Reshaping a minibinder against a bacterial adhesin

A phenylalanine sits just beyond a short helix on this bacterial adhesin, its aromatic ring next to a largely hydrophobic stretch of β-strand. Ring, helix and strand together form the site for a 78-residue minibinder.

Target sequence: MRRIHLLHGCIALALLAILAPDPARAAEPRMATVAVDIVRASKTPGRTDPRLEKFRLQLADFSFRKYKLLDSTLVTVEEKKTVSVPLEKGRKLRGKSLDITFVKLEPDGRARLKLVIPEVVDTTVSLALDGVVILGGPAIPSGKNGVLFLPVTLVAVK

Starting binder: LINPDVFVYQSLNIGGFNIMLKITDDGKMYQEVPEEKLEKFKKLLEEEGFEVKVKPSKKSLKSKDGEKWYILEPKYKQ

Here is the predicted structure of the unmutated complex.
């Protein structure tokens, strides 16, 4: 009388048998999803943008008093390919791009990324999932008492 | 080529700590630590898969009370 739900379990088991692995997926190129943020760091006292809470520990290492998120971009980069991220919200970086090359996936799962802003930076790093590298400094200033930070985060690898 | 006025830091979250490794123009990584943190941070980095070279830091010459400082130079194992 109270066992009306027994038939639902049998249907669910049959559906699992139909879902075979797709071998074509194993041959697809590897893809890295990368977040690029443009952040203004200031020595003027003030409230840090709540959208930057994810970087609280990293930003605490610097002596700036206020942080503002100017832009956030998410891109997907195929292994051995390059994607250009425009830096238009970065004032002194207007007209420049961050070129991200996914060099290779390391055996331990880190993504090796080459990061280039022409005439500013050319560096290669290996990031674990959720790993962060921060680009910044006097060469990319942002107004009075301000510096641009560009956190680059590995969000996913497929 | 890194512009000499640019910094690059890689953030590592290991064992509940955030370790900020400065990346030099030649691709090496380093962090300065006081003596009391040396063994702990060296172990955390080694457990993460780094080989860690240790050097004395010139920061020891400027420290109060003779506190000693060291440079940790981690390198990925191959």
């Amino acid at each position: 009388m109270r066992r009306i739900h027994l038939l639902h379990g049998c249907i669910a088991l049959a559906l699992l048998a139909i879902l075979a692995p797709d071998p074509a997926r194993a041959a697809e190129p590897r893809m890295a999803t990368v977040a690029v943020d443009i952040v203004r760091a200031s020595k003027t006292p003030g409230r840090t943008d709540p959208r930057l809470e994810k970087f609280r520990l990293q930003l605490a290492d610097f002596s700036f008093r206020k942080y503002k998120l100017l832009d956030s971009t998410l891109v997907t980069v195929e292994e051995k390919k390059t994607v250009s991220v425009p830096l238009e919200k970065g004032r002194k970086l207007r007209g420049k791009s961050l070129d991200i090359t996914f060099v290779k996936l390391e055996p331990d799962g880190r993504a090796r990324l080459k990061l280039v802003i022409p005439e500013v930076v050319d560096t290669t790093v290996s990031l674990a999932l959720d790993g962060v590298v921060i680009l910044g400094g006097p060469a990319i200033p942002s107004g009075k008492n301000g510096v641009l930070f560009l956190p680059v985060t590995l969000v996913a690898v497929k | 080529l890194i512009n000499p006025d640019v910094f690059v830091y890689q953030s590592l979250n290991i064992g509940g700590f955030n370790i900020m490794l400065k990346i030099t123009d030649d691709g090496k990584m380093y962090q300065e630590v006081p003596e009391e943190k040396l063994e702990k941070f060296k172990k955390l980095l080694e457990e993460e898969g780094f080989e860690v070279k240790v050097k004395p830091s010139k920061k020891s010459l400027k420290s109060k009370d003779g506190e000693k400082w060291y440079i940790l130079e981690p390198k990925y194992k191959q």

Nothing here has been tested at the bench, and all structures and effects on binding are computed predictions.

That phenylalanine is the target's Phe62, and the starting binder meets it with Phe7, Tyr9 and Met20. The binder's first strand pairs with the target's backbone at Val132, Ile134 and Gly136, while its N-terminal loop runs along target residues Val120 to Thr123. Each variant is compared with the parent sequence, the best design up to that point.

Variant 1. Y9T+S11K+N18L is predicted to bind far worse, and the parent sequence stays. In the parent, the binder's Tyr9 lies against the target's Phe62, Ser11 hydrogen-bonds to the target's Gln58, and Asn18 rests on the target's Leu57. The variant cannot be placed reliably, so its contacts are unknown. Losing a ring and crowding a long lysine into a serine's space are both plausible costs.

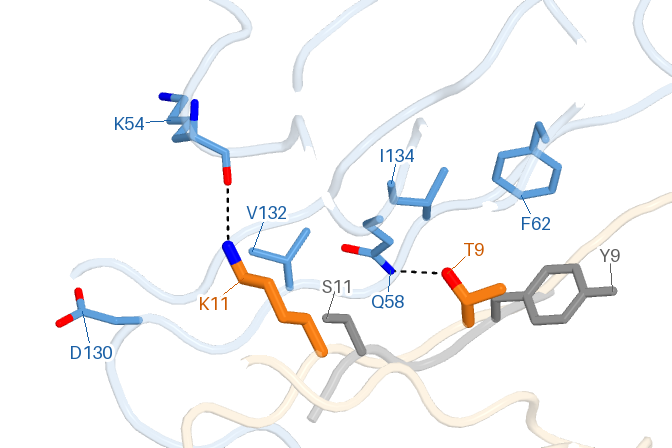
S11K and Y9T near the target's Gln58, Phe62, Val132 and Ile134, with old side chains in gray, new ones in orange and target residues in blue. Each close-up shows one of several predicted models, with close polar atoms joined by dashes; a bond that most other predictions lack is treated as absent in the text.

Variant 2. L1K+G27N is predicted to bind better and becomes the parent sequence. Lys1 keeps the backbone hydrogen bond that leucine makes with the target's Asp122. In the binder's third strand, Asn27 gains a hydrogen bond to the target's Thr123, where glycine has no lasting contact. The binder's Ile2 and Val6 ease away from the target's Val121. The new bond is an appealing explanation, but either replacement could contribute.

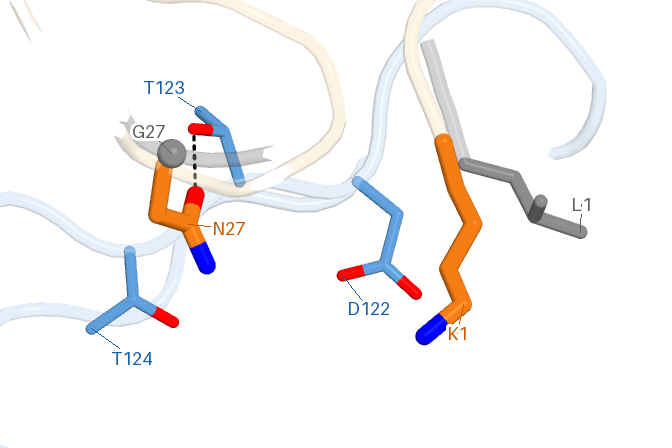
L1K and G27N with the target's Asp122, Thr123 and Thr124.

Variant 3. With N27A alone, predicted binding is worse, so asparagine stays. Alanine's methyl group cannot hydrogen-bond to the target's Thr123 and only grazes neighboring Thr124. This single replacement suggests that the polar amide of the binder's Asn27 does useful work.

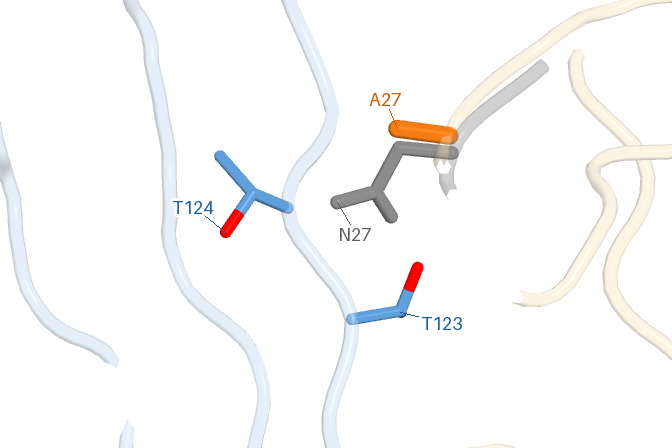
N27A beside the target's Thr123 and Thr124.

Variant 4. N3F+F7L+V8Y is predicted to bind far worse and is set aside. The parent's Asn3 pairs with the backbone of the target's Val120, its Phe7 nestles among the target's Phe62, Gly136, Gly137 and Phe149, and its Val8 sits against the target's Thr123 and Leu135. No dependable complex emerges for the variant. Removing one ring and adding two elsewhere may upset the fit, though the effects cannot be separated.

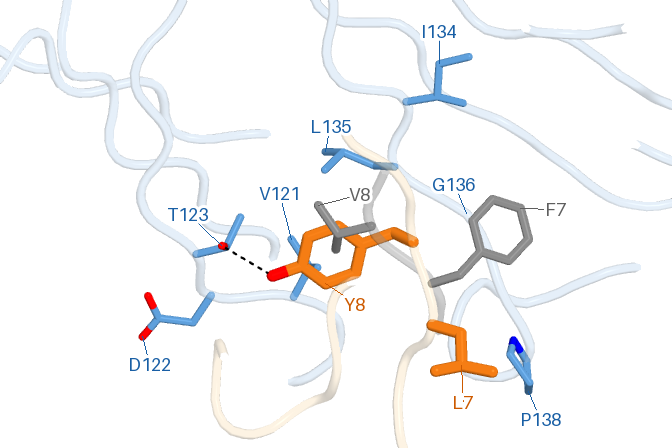
V8Y and F7L with the target's Val121, Thr123, Leu135 and Gly136.

Variant 5. For V8I+N18L+Q31P, the prediction is far worse binding, and the parent sequence stands. Isoleucine adds bulk where the binder's Val8 meets the target's Thr123 and Leu135, and leucine cannot reproduce Asn18's hydrogen bond to the backbone of the target's Leu57. The binder's Gln31 has no regular target contact, but it lies in a strand, which proline could distort. The variant's placement is too uncertain to test these ideas.

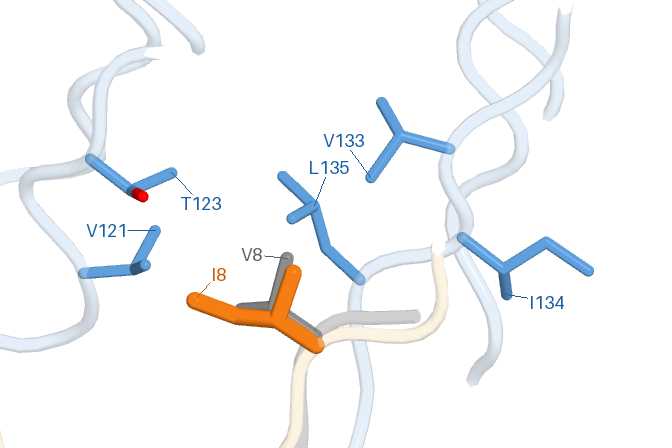
V8I among the target's Val121, Thr123 and Leu135.

Variant 6. I2L+D5E+V8I is predicted to bind worse and is dropped. Ile8 keeps valine's partners and also reaches the target's Val121. However, Leu2 gives up isoleucine's faint contacts, and Glu5 loses aspartate's backbone hydrogen bond to the target's Ala139. The binder's Asn3 and Ile23 also lose their close fit against the target's Val120 and Val125, respectively. A looser N-terminal loop may outweigh the added contact.

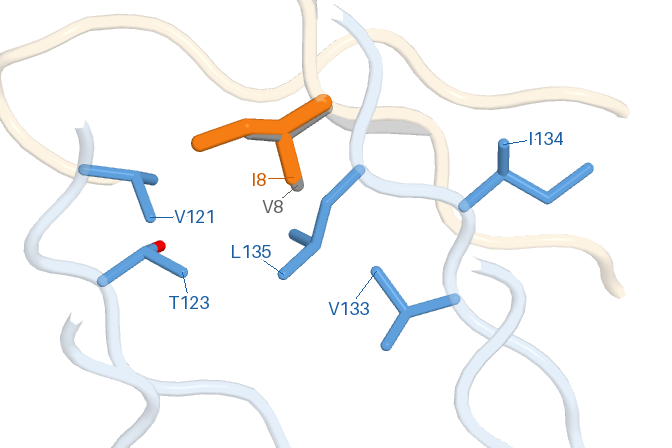
V8I with the target's Val121, Thr123, Val133 and Leu135.

Variant 7. F7M+S11N+M20L is predicted to bind far worse, leaving the parent sequence in place. All three positions face the target's helix or the ring just past it: the binder's Phe7 touches Phe62, Ser11 bonds to Gln58, and Met20 spans Gln58, Asp61 and Phe62. The replacements are chemically modest, yet the variant has no trustworthy bound arrangement. Shape may matter here as much as polarity.

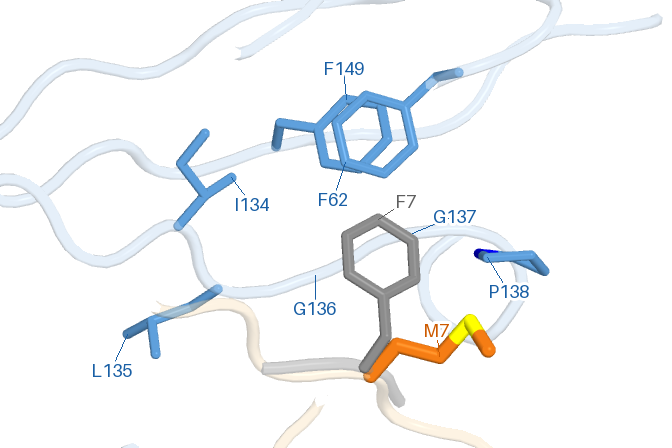
F7M near the target's Phe62, Gly136, Gly137 and Phe149.

Variant 8. Predicted binding is far worse for F7Y+I23T, and neither replacement is kept. Tyrosine adds a hydroxyl to the ring that sits between the target's Phe62 and Phe149. Threonine puts a smaller, more polar group where the binder's Ile23 covers the target's Val125. Either could be costly in hydrophobic surroundings, but the modelled complex is too uncertain to show which.

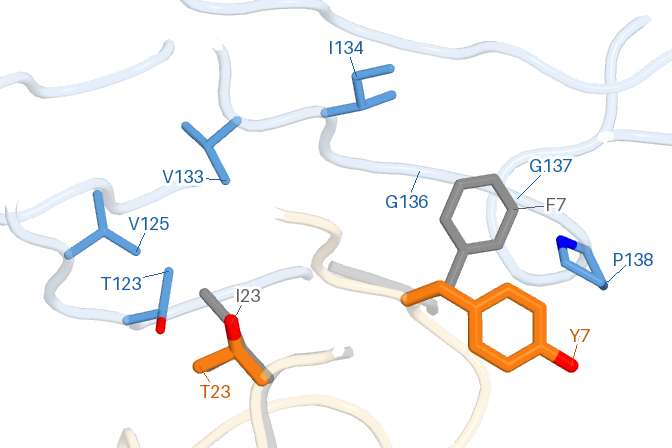
F7Y and I23T with the target's Val125, Ile134, Gly136 and Gly137.

Variant 9. K1Q is predicted to bind worse, so lysine remains. Gln1 loses the backbone hydrogen bond to the target's Asp122 and merely brushes it and Val121. The binder's Val6 regains the target's Val121, while Asn3 sits less closely on the target's Val120. Lysine's positive charge may suit this acidic neighborhood, but no salt bridge appears, and the uncharged starting leucine makes the same backbone bond.

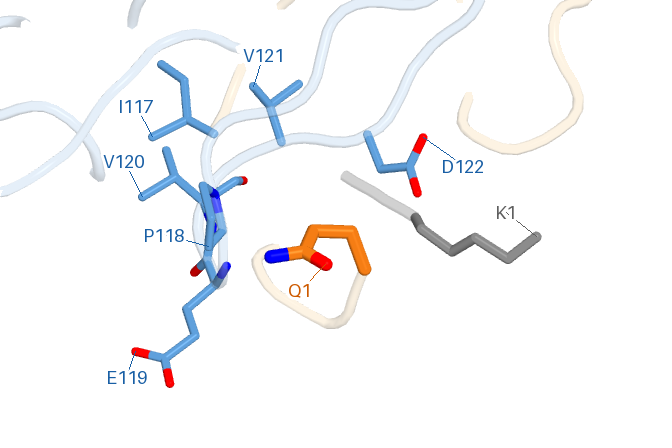
K1Q near the target's Glu119, Val120, Val121 and Asp122.

Variant 10. K1M+V8I is also predicted to bind worse, and the parent sequence is unchanged. The binder's Ile8 and Val6 both pick up the target's Val121. Meanwhile Met1 loses its hold on the target's Asp122, and the binder's Asn3 loses both its backbone bond and its packing with the target's Val120. Extra hydrophobic contact seems a poor trade for the loop's backbone pairing.

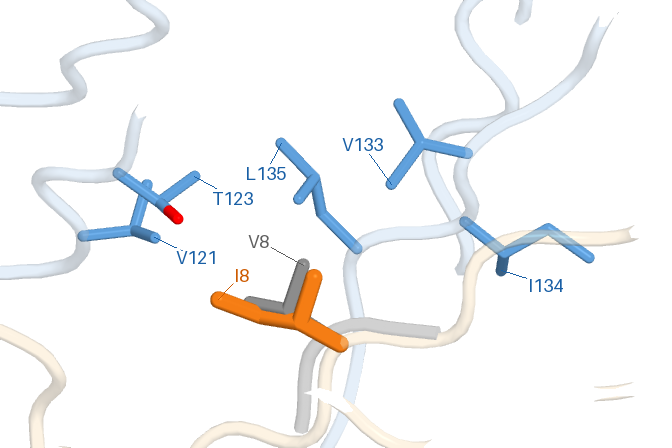
V8I alongside the target's Val121, Thr123 and Leu135.

Variant 11. V6I+F7L+N27E is predicted to bind far worse and goes no further. Ile6 turns valine's light touches into firmer contacts with the target's Val120, Val121, Gly136 and Ala139, and adds Ile140. Glu27 trades the hydrogen bond to the target's Thr123 for a salt bridge with its Arg112. Leu7 keeps the backbone bond to the target's Gly136 but leaves Phe62 and Phe149 for Pro138. The vacated aromatic site and the lost Thr123 bond are likely costs that the new contacts do not repay.

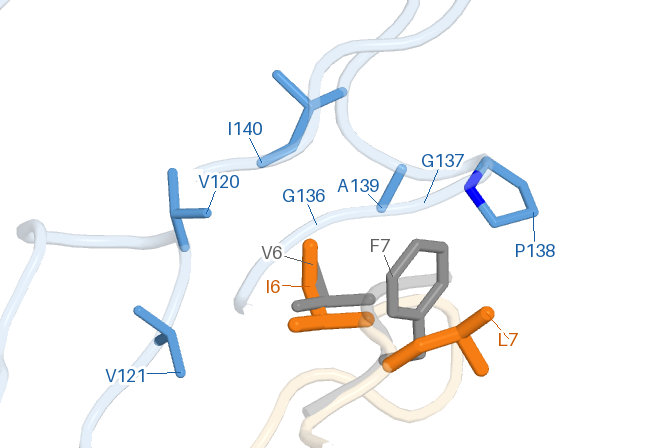
F7L and V6I with the target's Val120, Val121, Gly136, Pro138 and Ile140.

Variant 12. D5G is predicted to bind better and becomes the new parent sequence. Glycine gives up aspartate's packing against the target's Ala139 but keeps the backbone hydrogen bond to it. Nearby, the binder's Asn3 gains a hydrogen bond to the backbone of the target's Glu119. Glycine's conformational freedom may let the loop settle more comfortably, and shedding a charge beside nonpolar residues could also help.

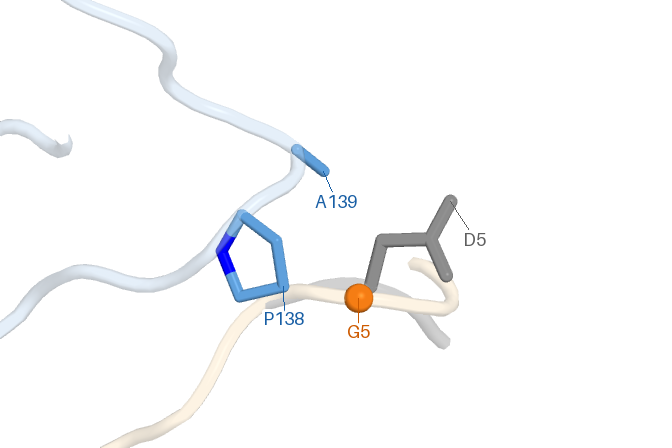
D5G beside the target's Pro138 and Ala139.

Variant 13. N18L+L38A is predicted to bind about the same, so the parent sequence is retained. Leu18 lies against the target's Leu57 and Gln58 as asparagine does, without the hydrogen bond to Leu57's backbone. Position 38, in the binder's helix, has no lasting target contact with either side chain. Leucine appears tolerable at position 18, so N18L alone is unlikely to explain variants 1 and 5.

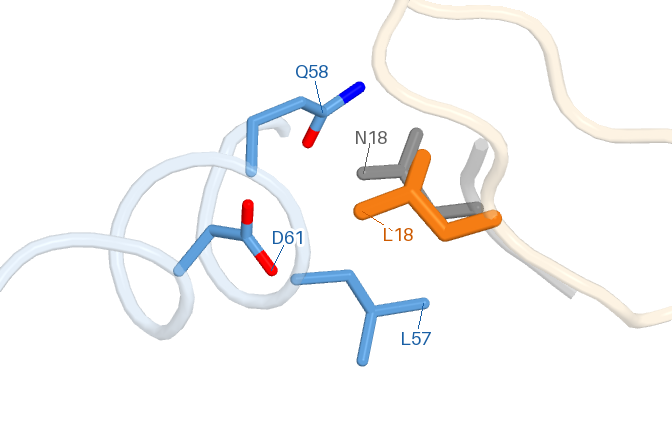
N18L with the target's Leu57, Gln58 and Asp61.

Variant 14. K40R leaves predicted binding essentially unchanged and is not carried forward. It exchanges one long, positively charged side chain for another in the binder's helix. Neither engages the target steadily, which fits the neutral result.

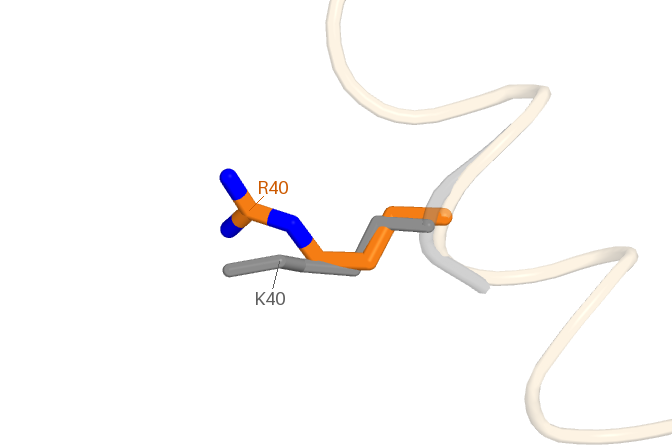
K40R, with no target residue near enough to draw.

Variant 15. V8I+S11M is predicted to bind far worse, and the parent sequence holds. Ile8 again adds the target's Val121. Met11 keeps the backbone bond to the target's Val132 and reaches Ile134, but cannot make serine's hydrogen bond to the target's Gln58. The binder's Met20 loses Gln58 too. Since V8I also appears in variants with milder predicted losses, suspicion falls on methionine crowding this polar spot, although it is not tested alone.

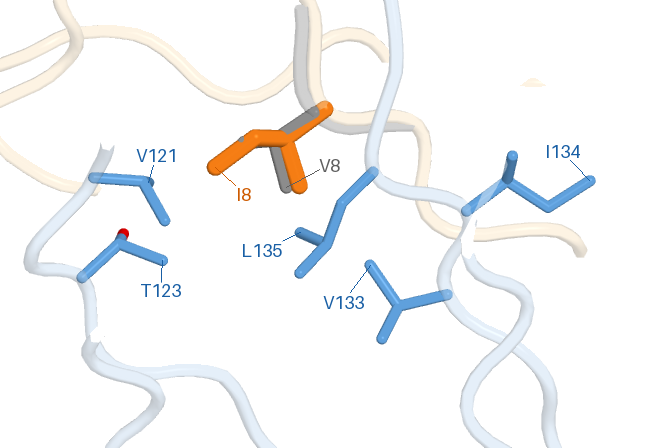
V8I next to the target's Val121, Thr123, Ile134 and Leu135.

Variant 16. With M20S, the binder is predicted to bind worse, so methionine stays. Serine forms a hydrogen bond to the target's Asp61 but is too short to cover Gln58 and Phe62. The binder's Phe7 also loses contact with the target's Leu135, and Asn18 loses its bond to the backbone of the target's Leu57. An exposed hydrogen bond competes with water and probably cannot replace methionine's broad coverage.

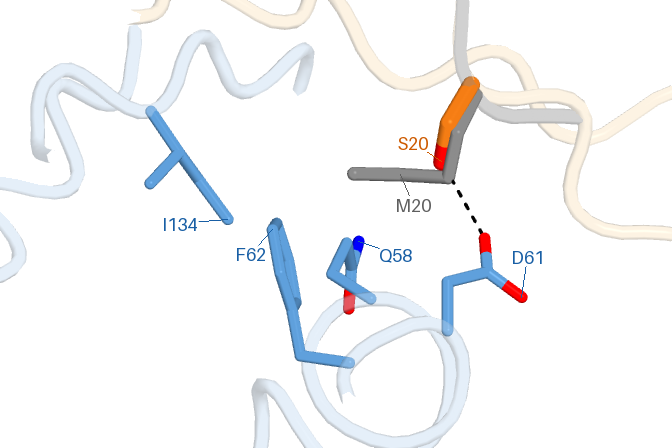
M20S with the target's Gln58, Asp61 and Phe62.

Variant 17. N13L+G15K+F50M is predicted to bind better, and all three replacements enter the parent sequence. Leu13 settles against the target's Leu57, which asparagine only skims, while the binder's Ser11 loses some packing with the target's Val132. Positions 15 and 50 have no persistent target contact before or after. The leucine pairing is the visible gain, but the other two replacements could act through the binder's fold.

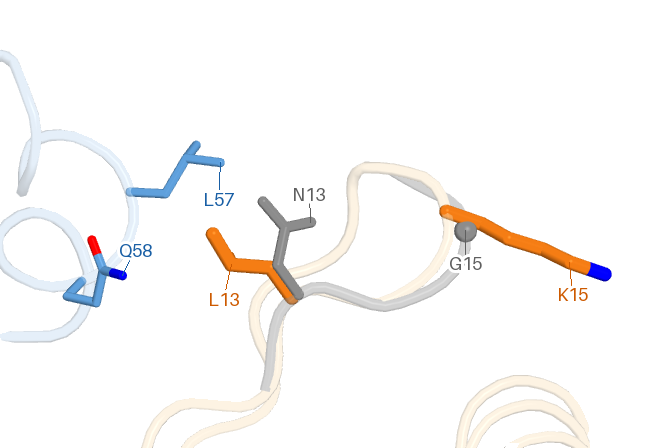
N13L and G15K near the target's Leu57 and Gln58.

Variant 18. G16Y is predicted to bind worse and is discarded. Neither glycine nor tyrosine holds a target contact from this binder loop, although the distant Val6 slips off the target's Val120. The contacts do not readily explain the result. The turn may need backbone angles that glycine adopts more easily.

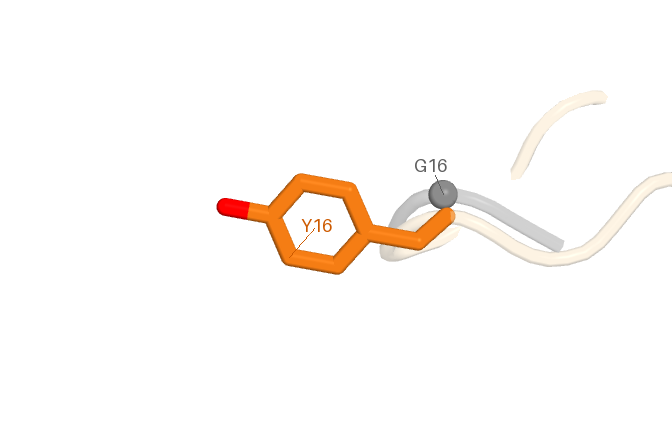
G16Y, with no target residue within drawing range.

Variant 19. For F7K, predicted binding is worse, and phenylalanine is kept. Lysine preserves the backbone bond to the target's Gly136 but loses the ring's packing against Phe62, Leu135, Gly136, Gly137 and Phe149. The binder's Val6 also lets go of the target's Ile140. A flexible, charged chain seems a poor match for this hydrophobic hollow. The predicted loss is smaller than in the combined variants that alter Phe7, so their other replacements may well contribute.

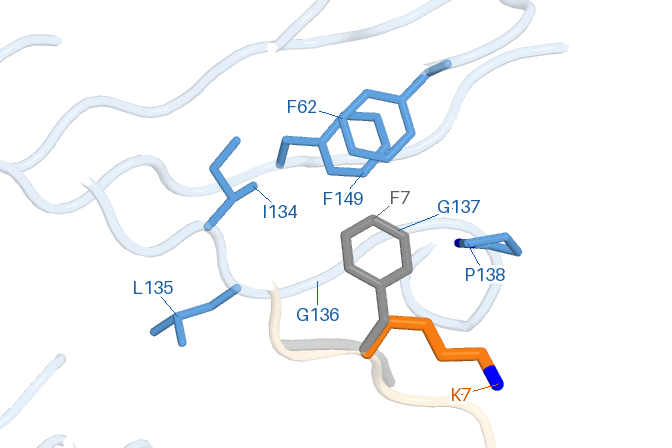
F7K among the target's Phe62, Leu135, Gly136, Gly137 and Phe149.

The best design overall is variant 17, which carries L1K+D5G+N13L+G15K+G27N+F50M. It is predicted to bind far better than the starting binder, and its interface is modelled with confidence.

Final binder: KINPGVFVYQSLLIKGFNIMLKITDDNKMYQEVPEEKLEKFKKLLEEEGMEVKVKPSKKSLKSKDGEKWYILEPKYKQ

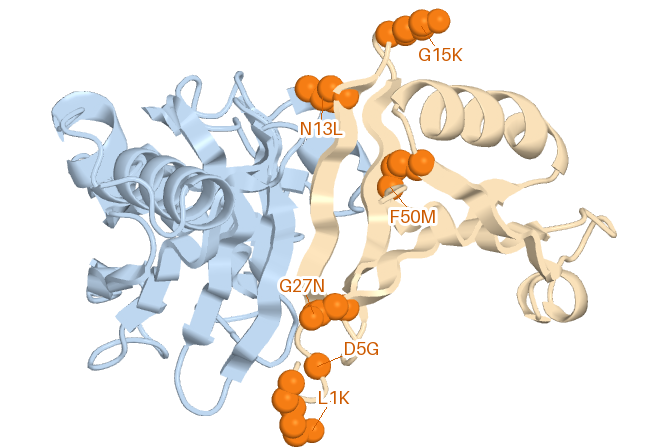
The final complex, with the target in pale blue, the binder in pale orange and side chains that differ from the start as orange spheres.

The predictions favor a binder that pairs its backbone with the target: positions 7, 9 and 11 with the target's Gly136, Ile134 and Val132, and positions 1, 3 and 5 with its Asp122, Val120 and Ala139. In that N-terminal loop, they prefer lysine to glutamine or methionine at position 1, and glycine to aspartate at position 5.

Around the target's Phe62, they favor large hydrophobic side chains, with phenylalanine at binder position 7 and methionine at 20. The binder's Tyr9 joins this cluster, though it is never replaced alone. Hydrogen bonds come from compact polar groups: the binder's Asn27 to the target's Thr123 and, on evidence from combined replacements only, Ser11 to the target's Gln58. Leucine at binder position 13 appears to suit the target's Leu57, while position 18 accepts asparagine or leucine.

The predictions argue against a charge at binder position 7, a short side chain at 20 and tyrosine in place of Gly16. They also give no support for going larger than serine at 11 or valine at 8. On this target, added contacts do not seem to make up for disturbing the backbone pairing or the cluster around Phe62.